# Fitting a nanobody to a YgjP-like metallopeptidase domain

How does a small protein grip a surface where charge and grease lie side by side? That was the problem posed by this site on a bacterial YgjP-like metallopeptidase domain-containing protein. Its helices mixed acidic side chains with aromatic and aliphatic ones, while a nearby loop was rich in lysine and arginine. Every structure and outcome here was computed, and none was measured.

The target sequence: MSNKEFKDRVLSWAKIINVNPKEIQIRKMKRKWASCSSNGRLSFNEELLCQSLEFIDYVIVHELLHLRYPTHNKMFKLMLDIYLKEAEKIK

The starting nanobody: QVQLQESGGGLVQPGGSLRLSCAASGSDIDYYNLGWYRQAPGKQREQVATIIRRSYLSYADSVKGRFTISRDNAKNTVYLQMNSLKPEDTAVYYCNAFDWDDLDRGSESWGQGTQVTVSS

Predicted starting complex, target first:
Amino acid sequence: MSNKEFKDRVLSWAKIINVNPKEIQIRKMKRKWASCSSNGRLSFNEELLCQSLEFIDYVIVHELLHLRYPTHNKMFKLMLDIYLKEAEKIK
Amino acid sequence: QVQLQESGGGLVQPGGSLRLSCAASGSDIDYYNLGWYRQAPGKQREQVATIIRRSYLSYADSVKGRFTISRDNAKNTVYLQMNSLKPEDTAVYYCNAFDWDDLDRGSESWGQGTQVTVSS
Repeated sequence: MSNKEFKDRVLSWAKIINVNPKEIQIRKMKRKWASCSSNGRLSFNEELLCQSLEFIDYVIVHELLHLRYPTHNKMFKLMLDIYLKEAEKIK
Repeated sequence: QVQLQESGGGLVQPGGSLRLSCAASGSDIDYYNLGWYRQAPGKQREQVATIIRRSYLSYADSVKGRFTISRDNAKNTVYLQMNSLKPEDTAVYYCNAFDWDDLDRGSESWGQGTQVTVSS
């Protein structure tokens, strides 16, 4: 998947989830697949682009949900499950 | 930290079948993304099949329709049923568990691997 295709996919998910990331970065990362800053910048590991579409969608949805739910509380977990079901339907 | 032990590898003829098992200890597999990966000599490790979250399944294109990932929570075990095996499936197969709650790559657990050899 190209950088452009990946960023377009993040923005498509952002529209479904109804969140607005301030910035989307693809960069080298050693310890994480992705991170979300307090000001709404999403950073994604460049190695993610070579993973399965299902894992890519999981990481994207996971990080976008942090724009609304900062911790892995019950609501975060519920919404993650809802959107992964949506991912299964549209793939 | 979850600990993983693979078994069920071996030598098989093309068209044959094997079932790999990955016994987990130290934690409940329900809390992990679960997967099977493989590495052939001189190649990079590649995804074979994963269970994301609880039931979101992913397969590599090369194994779709031939391999099935599953889990048994009561036995705390992950399986890979491999049918219609081809020489190209020859590799060391690794079980993987990754906490679905944390995107820290250091939280991944790997088994030691089990050899699958498909040759006539």

Numbering runs sequentially along each chain, without an antibody scheme. The nanobody's CDR2 loop lay against the target's helices, and its CDR3 reached across to the basic loop. In each round, substitutions were made in the best binder so far, which we will call the parent.

## 1. Tyr56Phe

Tyr56Phe made the binder far less sticky in the prediction. This CDR2 tyrosine had rested against the target's Glu54, Leu84, Ala87, Glu88 and Lys91. Phenylalanine lacks only the hydroxyl, yet no reliable complex emerged, and the old contacts did not explain why. The starting design remained the parent.

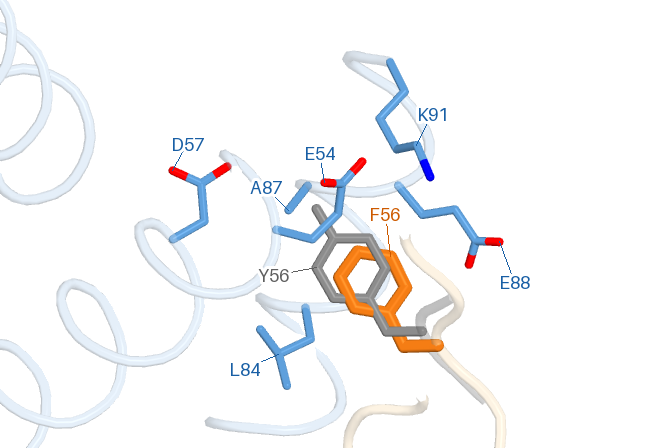
Tyr56Phe near target Glu54, Leu84 and Glu88, with the old side chain gray, the new one orange and target residues blue. Throughout, dashed lines are the polar contacts of just the one model drawn; only those that persist from model to model count as bonds in the text.

## 2. Ser58Lys

With Ser58Lys, the binder's predicted hold was much weaker. The CDR2 serine had hydrogen-bonded to the target's Ser52 and Glu54. Lysine might seem a natural partner for glutamate, but the variant found no dependable placement, perhaps because a long side chain could not reproduce those short-range bonds. It was dropped.

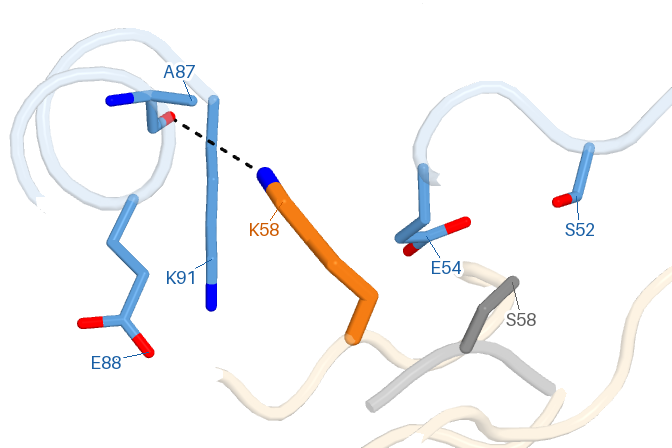
Ser58Lys beside target Ser52 and Glu54.

## 3. Tyr56Trp/Phe98Met

The bottom line on Tyr56Trp/Phe98Met was far poorer predicted binding. The pair enlarged the CDR2 ring by the target's Leu84 and removed a CDR3 ring that had touched the target's Trp33. The complex became uncertain, with no way to divide the blame, and the parent stayed.

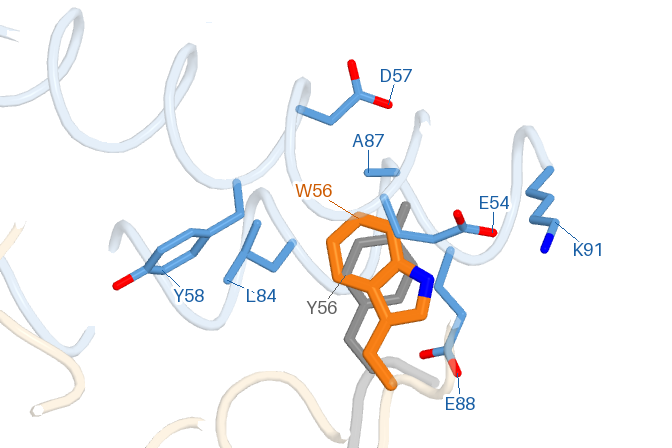
Tyr56Trp among target Glu54, Leu84, Ala87 and Glu88.

## 4. Ile52Phe

The calculation placed Ile52Phe above the parent. In CDR2, phenylalanine met the same target residues as isoleucine had: Glu54, Phe55 and Tyr58. A flat ring plausibly fitted this aromatic patch better than a branched chain. In CDR3, Trp100 picked up the target's Phe76 and Asp104 its Lys32, while Phe98 left its Trp33. This variant became the parent.

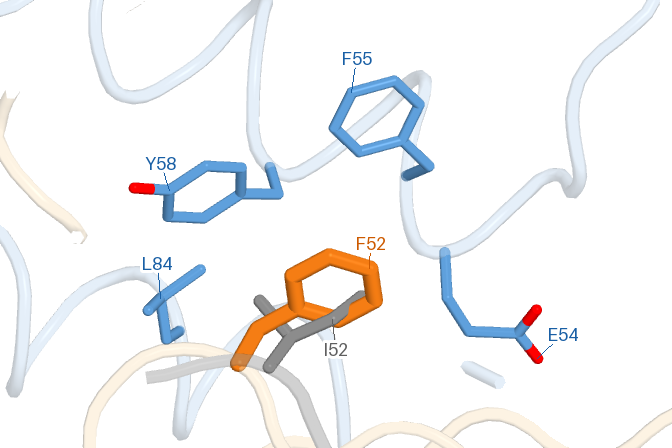
Ile52Phe against target Glu54, Phe55 and Tyr58.

## 5. Tyr56Phe/Arg105Lys

The thing to know about Tyr56Phe/Arg105Lys is that it strengthened the predicted interaction. The binder's Phe56 kept most of tyrosine's neighbours, trading the target's Lys91 for Asp57. In CDR3, Lys105 preserved arginine's backbone bond to target Arg31, its packing along Arg31, Lys32 and Trp33, and its salt bridge to Glu47.

Notice that Tyr56Phe had fared badly in round 1. Its effect apparently depended on context, whether Phe52, Lys105 or both. The two substitutions were carried forward together.

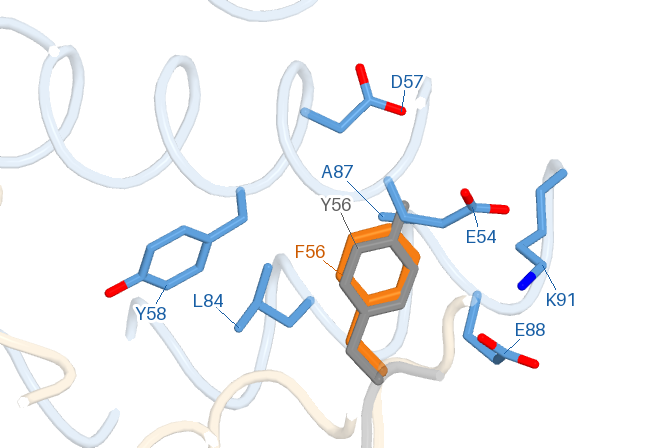
Tyr56Phe with target Glu54, Asp57, Leu84 and Lys91.

## 6. Arg54Ser

Predicted affinity after Arg54Ser stood far below the parent's. This CDR2 arginine had only grazed the target's Asp81, so direct contact hardly explained why the model could no longer settle on a complex. Losing positive charge near an acidic surface may have mattered. Arginine was retained.

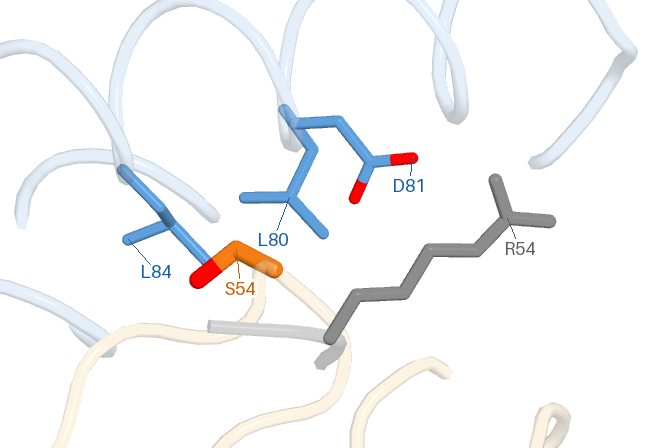
Arg54Ser, laid onto the earlier design's pose, near target Leu80, Asp81 and Leu84.

## 7. Phe56Val/Leu103Lys

Phe56Val/Leu103Lys left the modelled binder much less sticky. In CDR3, Leu103 had nestled against the target's Val59, His62 and Glu63 while bonding backbone to backbone with Trp33. Lysine brought charge to that partly greasy spot, and valine removed the broad ring at binder position 56. Either could have cost the variant its defined placement, and neither was kept.

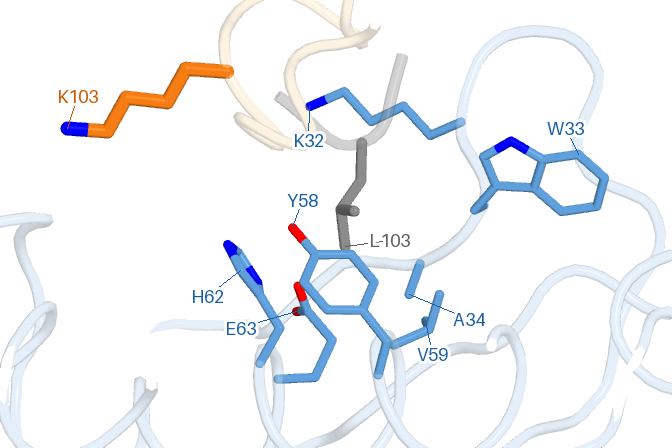
Leu103Lys, laid onto the earlier design's pose, near target Trp33, Val59, His62 and Glu63.

## 8. Phe52Trp/Phe98Trp

In the Phe52Trp/Phe98Trp variant, the computed hold was far weaker. Both binder phenylalanines had leaned on the target's Phe55. Two larger rings may have crowded that shared patch, although no trustworthy structure emerged to show it. The parent was unchanged.

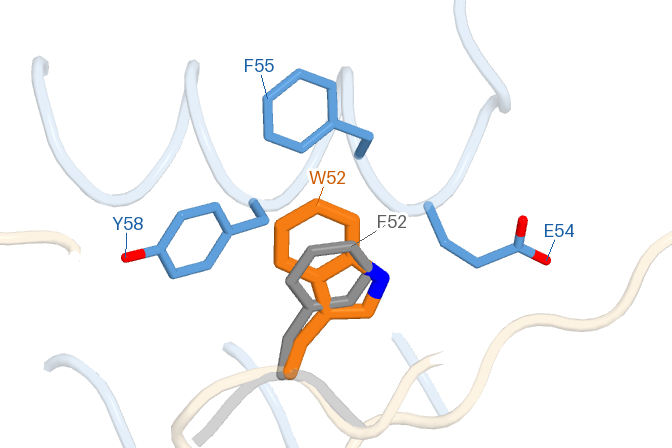
Phe52Trp, laid onto the earlier design's pose, beside target Glu54, Phe55 and Tyr58.

## 9. Phe98Leu/Leu103Val

For Phe98Leu/Leu103Val, the prediction came down to much poorer binding. The binder's Leu98 lost the contact with target Phe55 and found no steady replacement. Val103 kept the backbone bond to target Trp33 and still touched His62, but no longer reached Val59 or Glu63. Both side chains stayed hydrophobic, so the likely trouble was reach and shape. The pair was discarded.

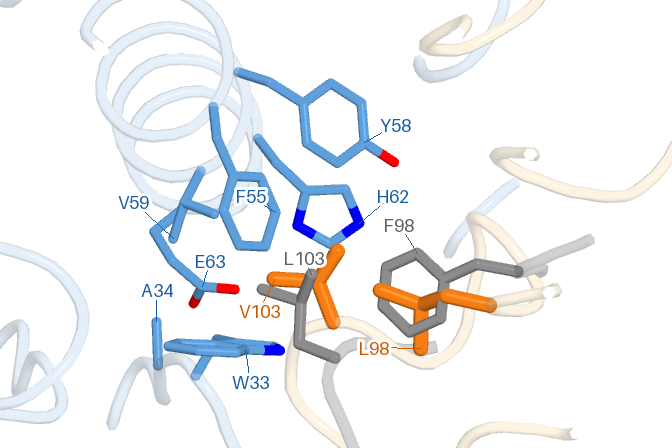
Leu103Val and Phe98Leu with target Trp33, Phe55, Val59, His62 and Glu63.

## 10. Phe56Thr/Asp101Glu

Modelling put Phe56Thr/Asp101Glu far beneath the parent. The binder's Thr56 touched only target Leu84 and Lys85, and neighbouring Leu57 lost its backbone bonds to target Glu88 and Lys91. In CDR3, Glu101 stayed against the target's His72 and added a backbone bond to it. The lost contacts clustered in CDR2, suggesting that the missing ring mattered, though the pair could not prove it. Neither was adopted.

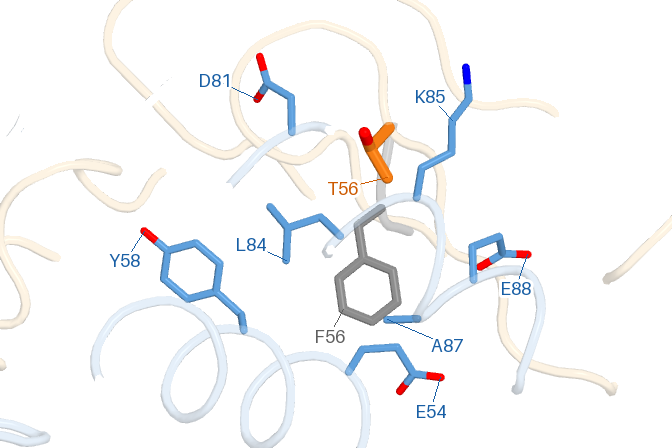
Phe56Thr near target Glu54, Leu84, Lys85 and Glu88.

## 11. Leu57Tyr/Trp100Ser

Leu57Tyr/Trp100Ser was predicted to strengthen the interaction. In CDR2, Tyr57 kept leucine's backbone bonds to the target's Glu88 and Lys91. In CDR3, Ser100 gave up tryptophan's packing against target His72, Phe76, Lys77 and Leu80, but retained a backbone bond to Tyr58 and added one to His62.

Nearby, the binder's Asp101 formed a salt bridge with target Lys77, and its Arg54 settled against target Asp81. Removing a bulky ring may have let polar partners approach, though neither substitution was tested alone. Both entered the parent.

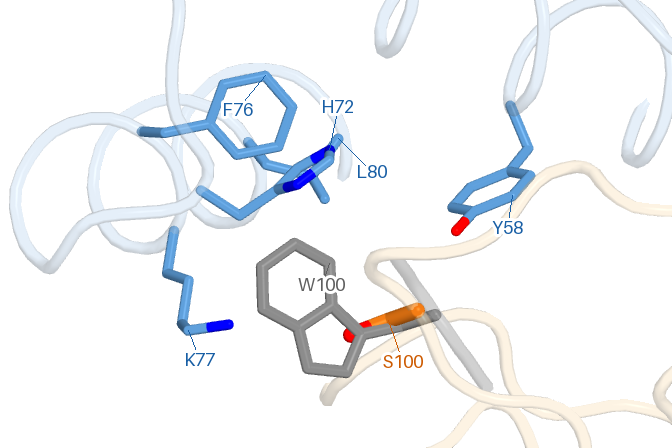
Trp100Ser with target Tyr58, Phe76, Lys77 and Leu80.

## 12. Phe52Asp/Lys105Val

After Phe52Asp/Lys105Val, computed affinity fell well short of the parent's, and no convincing complex formed. Aspartate put a negative charge where the binder's ring had met target Glu54, Phe55 and Tyr58. Valine could not replace lysine's salt bridge to target Glu47. Either loss might have sufficed, and the parent stood.

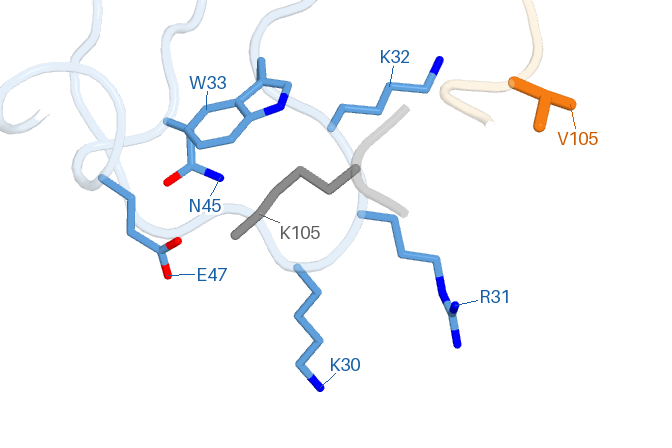
Lys105Val, laid onto the earlier design's pose, near target Arg31, Trp33 and Glu47.

## 13. Tyr57Met/Asp104Glu

Tyr57Met/Asp104Glu left the binder about as sticky as before in the prediction. Its Met57 maintained the bonds to target Glu88 and Lys91, which used the binder's backbone and so needed no particular side chain. Glu104, like the aspartate before it, merely brushed the target's basic loop. With no clear gain, the parent was kept.

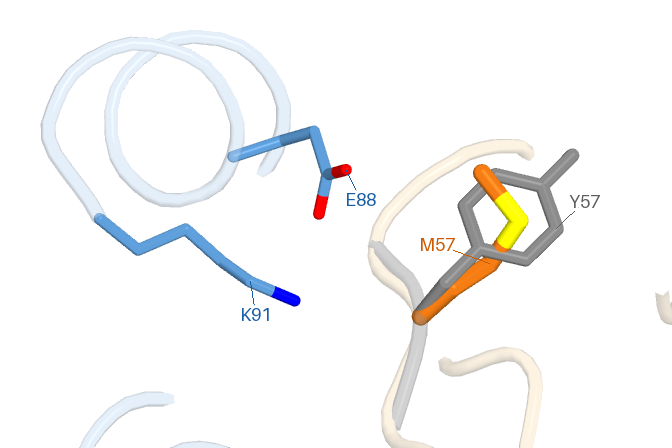
Tyr57Met beside target Glu88 and Lys91.

## 14. Arg54Tyr

With Arg54Tyr, the expected hold weakened sharply. By now the binder's Arg54 had a salt bridge to target Asp81, which neutral tyrosine could not supply, and the variant had no reliable placement. Together with round 6, this suggested that positive charge mattered here more than bulk. Arginine stayed.

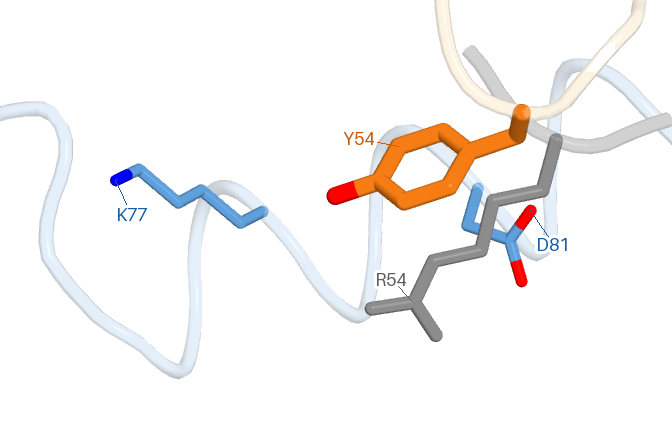
Arg54Tyr near target Lys77 and Asp81.

## 15. Lys105Asp

The upshot of Lys105Asp was far poorer predicted binding, with no well-defined complex. The target's basic loop might seem to invite an acid, but the binder's lysine had lain along that loop and paired with target Glu47. Aspartate was probably too short, and its charge would repel that glutamate. It was not kept.

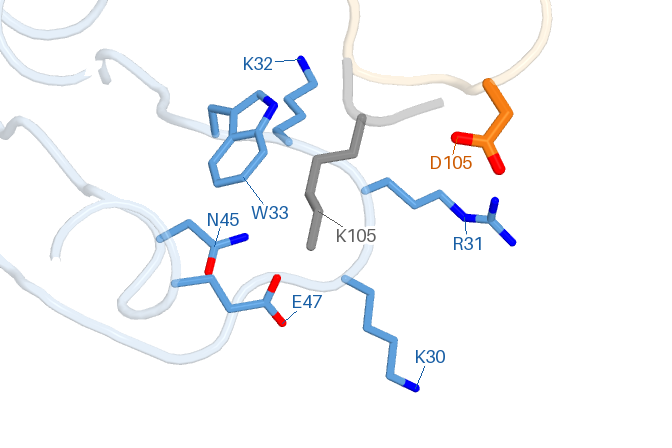
Lys105Asp, laid onto the earlier design's pose, near target Arg31, Lys32, Trp33 and Glu47.

## 16. Asn33Arg/Asp101Asn

Asn33Arg/Asp101Asn landed far below the parent in the calculation. In CDR1, Arg33 gave up asparagine's hydrogen bond to target Tyr58, gained a salt bridge to Glu54 and packed against Phe55 and Tyr58. The binder's Phe52 lost all three of those partners, apparently displaced. Meanwhile Asn101 reduced the salt bridge with target Lys77 to a hydrogen bond. The new ion pair evidently did not cover these costs, and the variant was dropped.

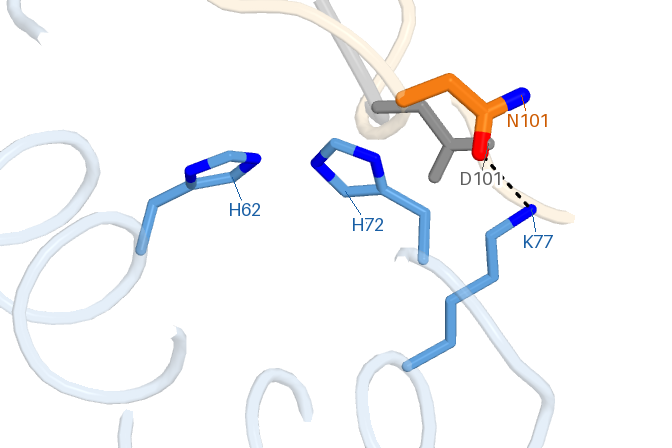
Asp101Asn with target His62, His72 and Lys77.

## 17. Ser55Asn/Leu103Asp

Ser55Asn/Leu103Asp greatly weakened the modelled interaction and left the complex unresolved. The CDR2 serine had only skimmed the target around Leu84. Aspartate at binder position 103 replaced a hydrophobic contact with an acid beside target Glu63, making it the likelier, though unproven, cause. The parent remained.

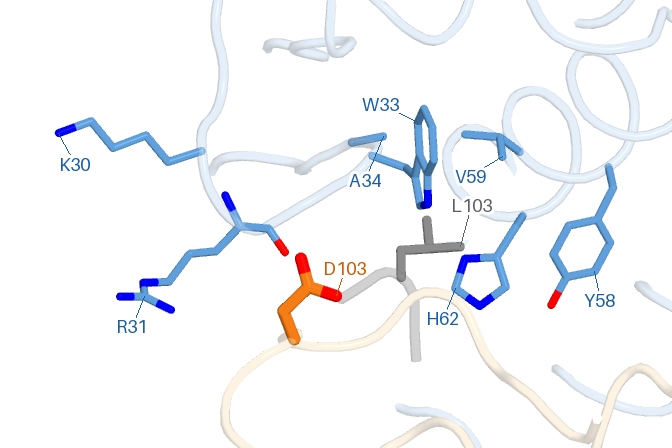
Leu103Asp, laid onto the earlier design's pose, near target Trp33, Val59 and His62.

## 18. Ser55Val/Ser58Asn

Expected affinity after Ser55Val/Ser58Asn lay far under the parent's, without a credible placement. Both CDR2 serines gave way to larger residues. The binder's Ser58 had hydrogen-bonded to target Glu54, and a tight fit there would agree with round 2, although Val55 could also have contributed. Both serines were retained.

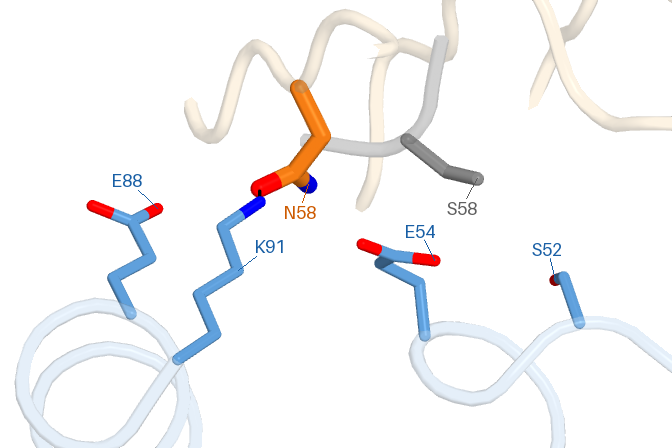
Ser58Asn near target Ser52 and Glu54.

## 19. Tyr57His/Asp101Trp

Tyr57His/Asp101Trp made the binder roughly no more or less sticky in the model. Its His57 kept the backbone bonds and added a hydrogen bond to target Glu88. Trp101 gave up the salt bridge to target Lys77 but packed against His72, Phe76, Lys77 and Leu80, the surface Trp100 had once covered. The binder's Arg53 and Arg54 lost packing against target Asp81. Gains and losses seemed to cancel, and the parent stayed.

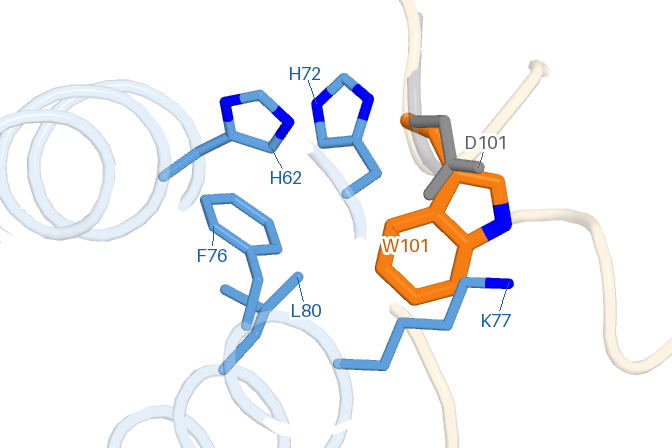
Asp101Trp against target His72, Phe76, Lys77 and Leu80.

## What this target asked of a binder

The best design came from round 11 and carried Ile52Phe/Tyr56Phe/Leu57Tyr/Trp100Ser/Arg105Lys. It was predicted to bind far better than the start, with a confidently modelled interface.

Its sequence: QVQLQESGGGLVQPGGSLRLSCAASGSDIDYYNLGWYRQAPGKQREQVATIFRRSFYSYADSVKGRFTISRDNAKNTVYLQMNSLKPEDTAVYYCNAFDSDDLDKGSESWGQGTQVTVSS

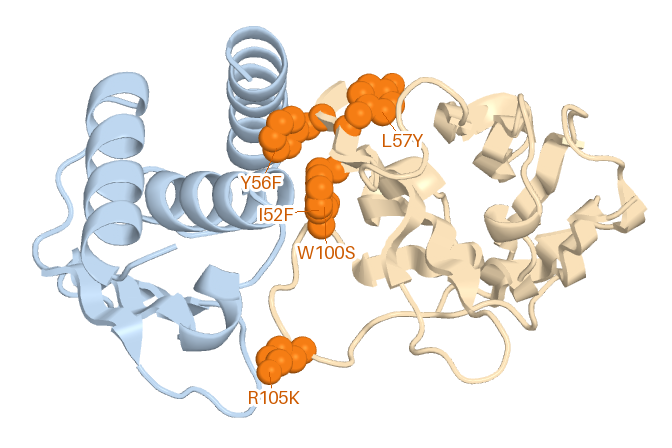
The final complex, with the target pale blue, the binder pale orange and side chains that differ from the start as orange spheres.

The predictions favored phenylalanine at binder positions 52 and 98, against the target's Phe55 patch, and at 56, against Leu84 and Ala87. They favored leucine at 103, reaching target Val59 and His62. Around these sat positive charges with specific partners: binder Arg53 and Arg54 at target Asp81, and binder Lys105 at target Glu47. Small polar residues suited binder positions 33 and 58, bonding to target Tyr58 and Glu54 respectively.

Binder positions 57 and 100 bonded through the backbone, with 57 accepting varied side chains and 100 doing well as serine. Position 101 could offer target Lys77 either a salt bridge or a broad ring.

The predictions argued against removing the positive charge at 54 or 105 and against lengthening 58. With less certainty, since these changes came in pairs, they also disfavored shrinking 56, shortening or charging 103, and crowding the aromatic patch with tryptophan or arginine.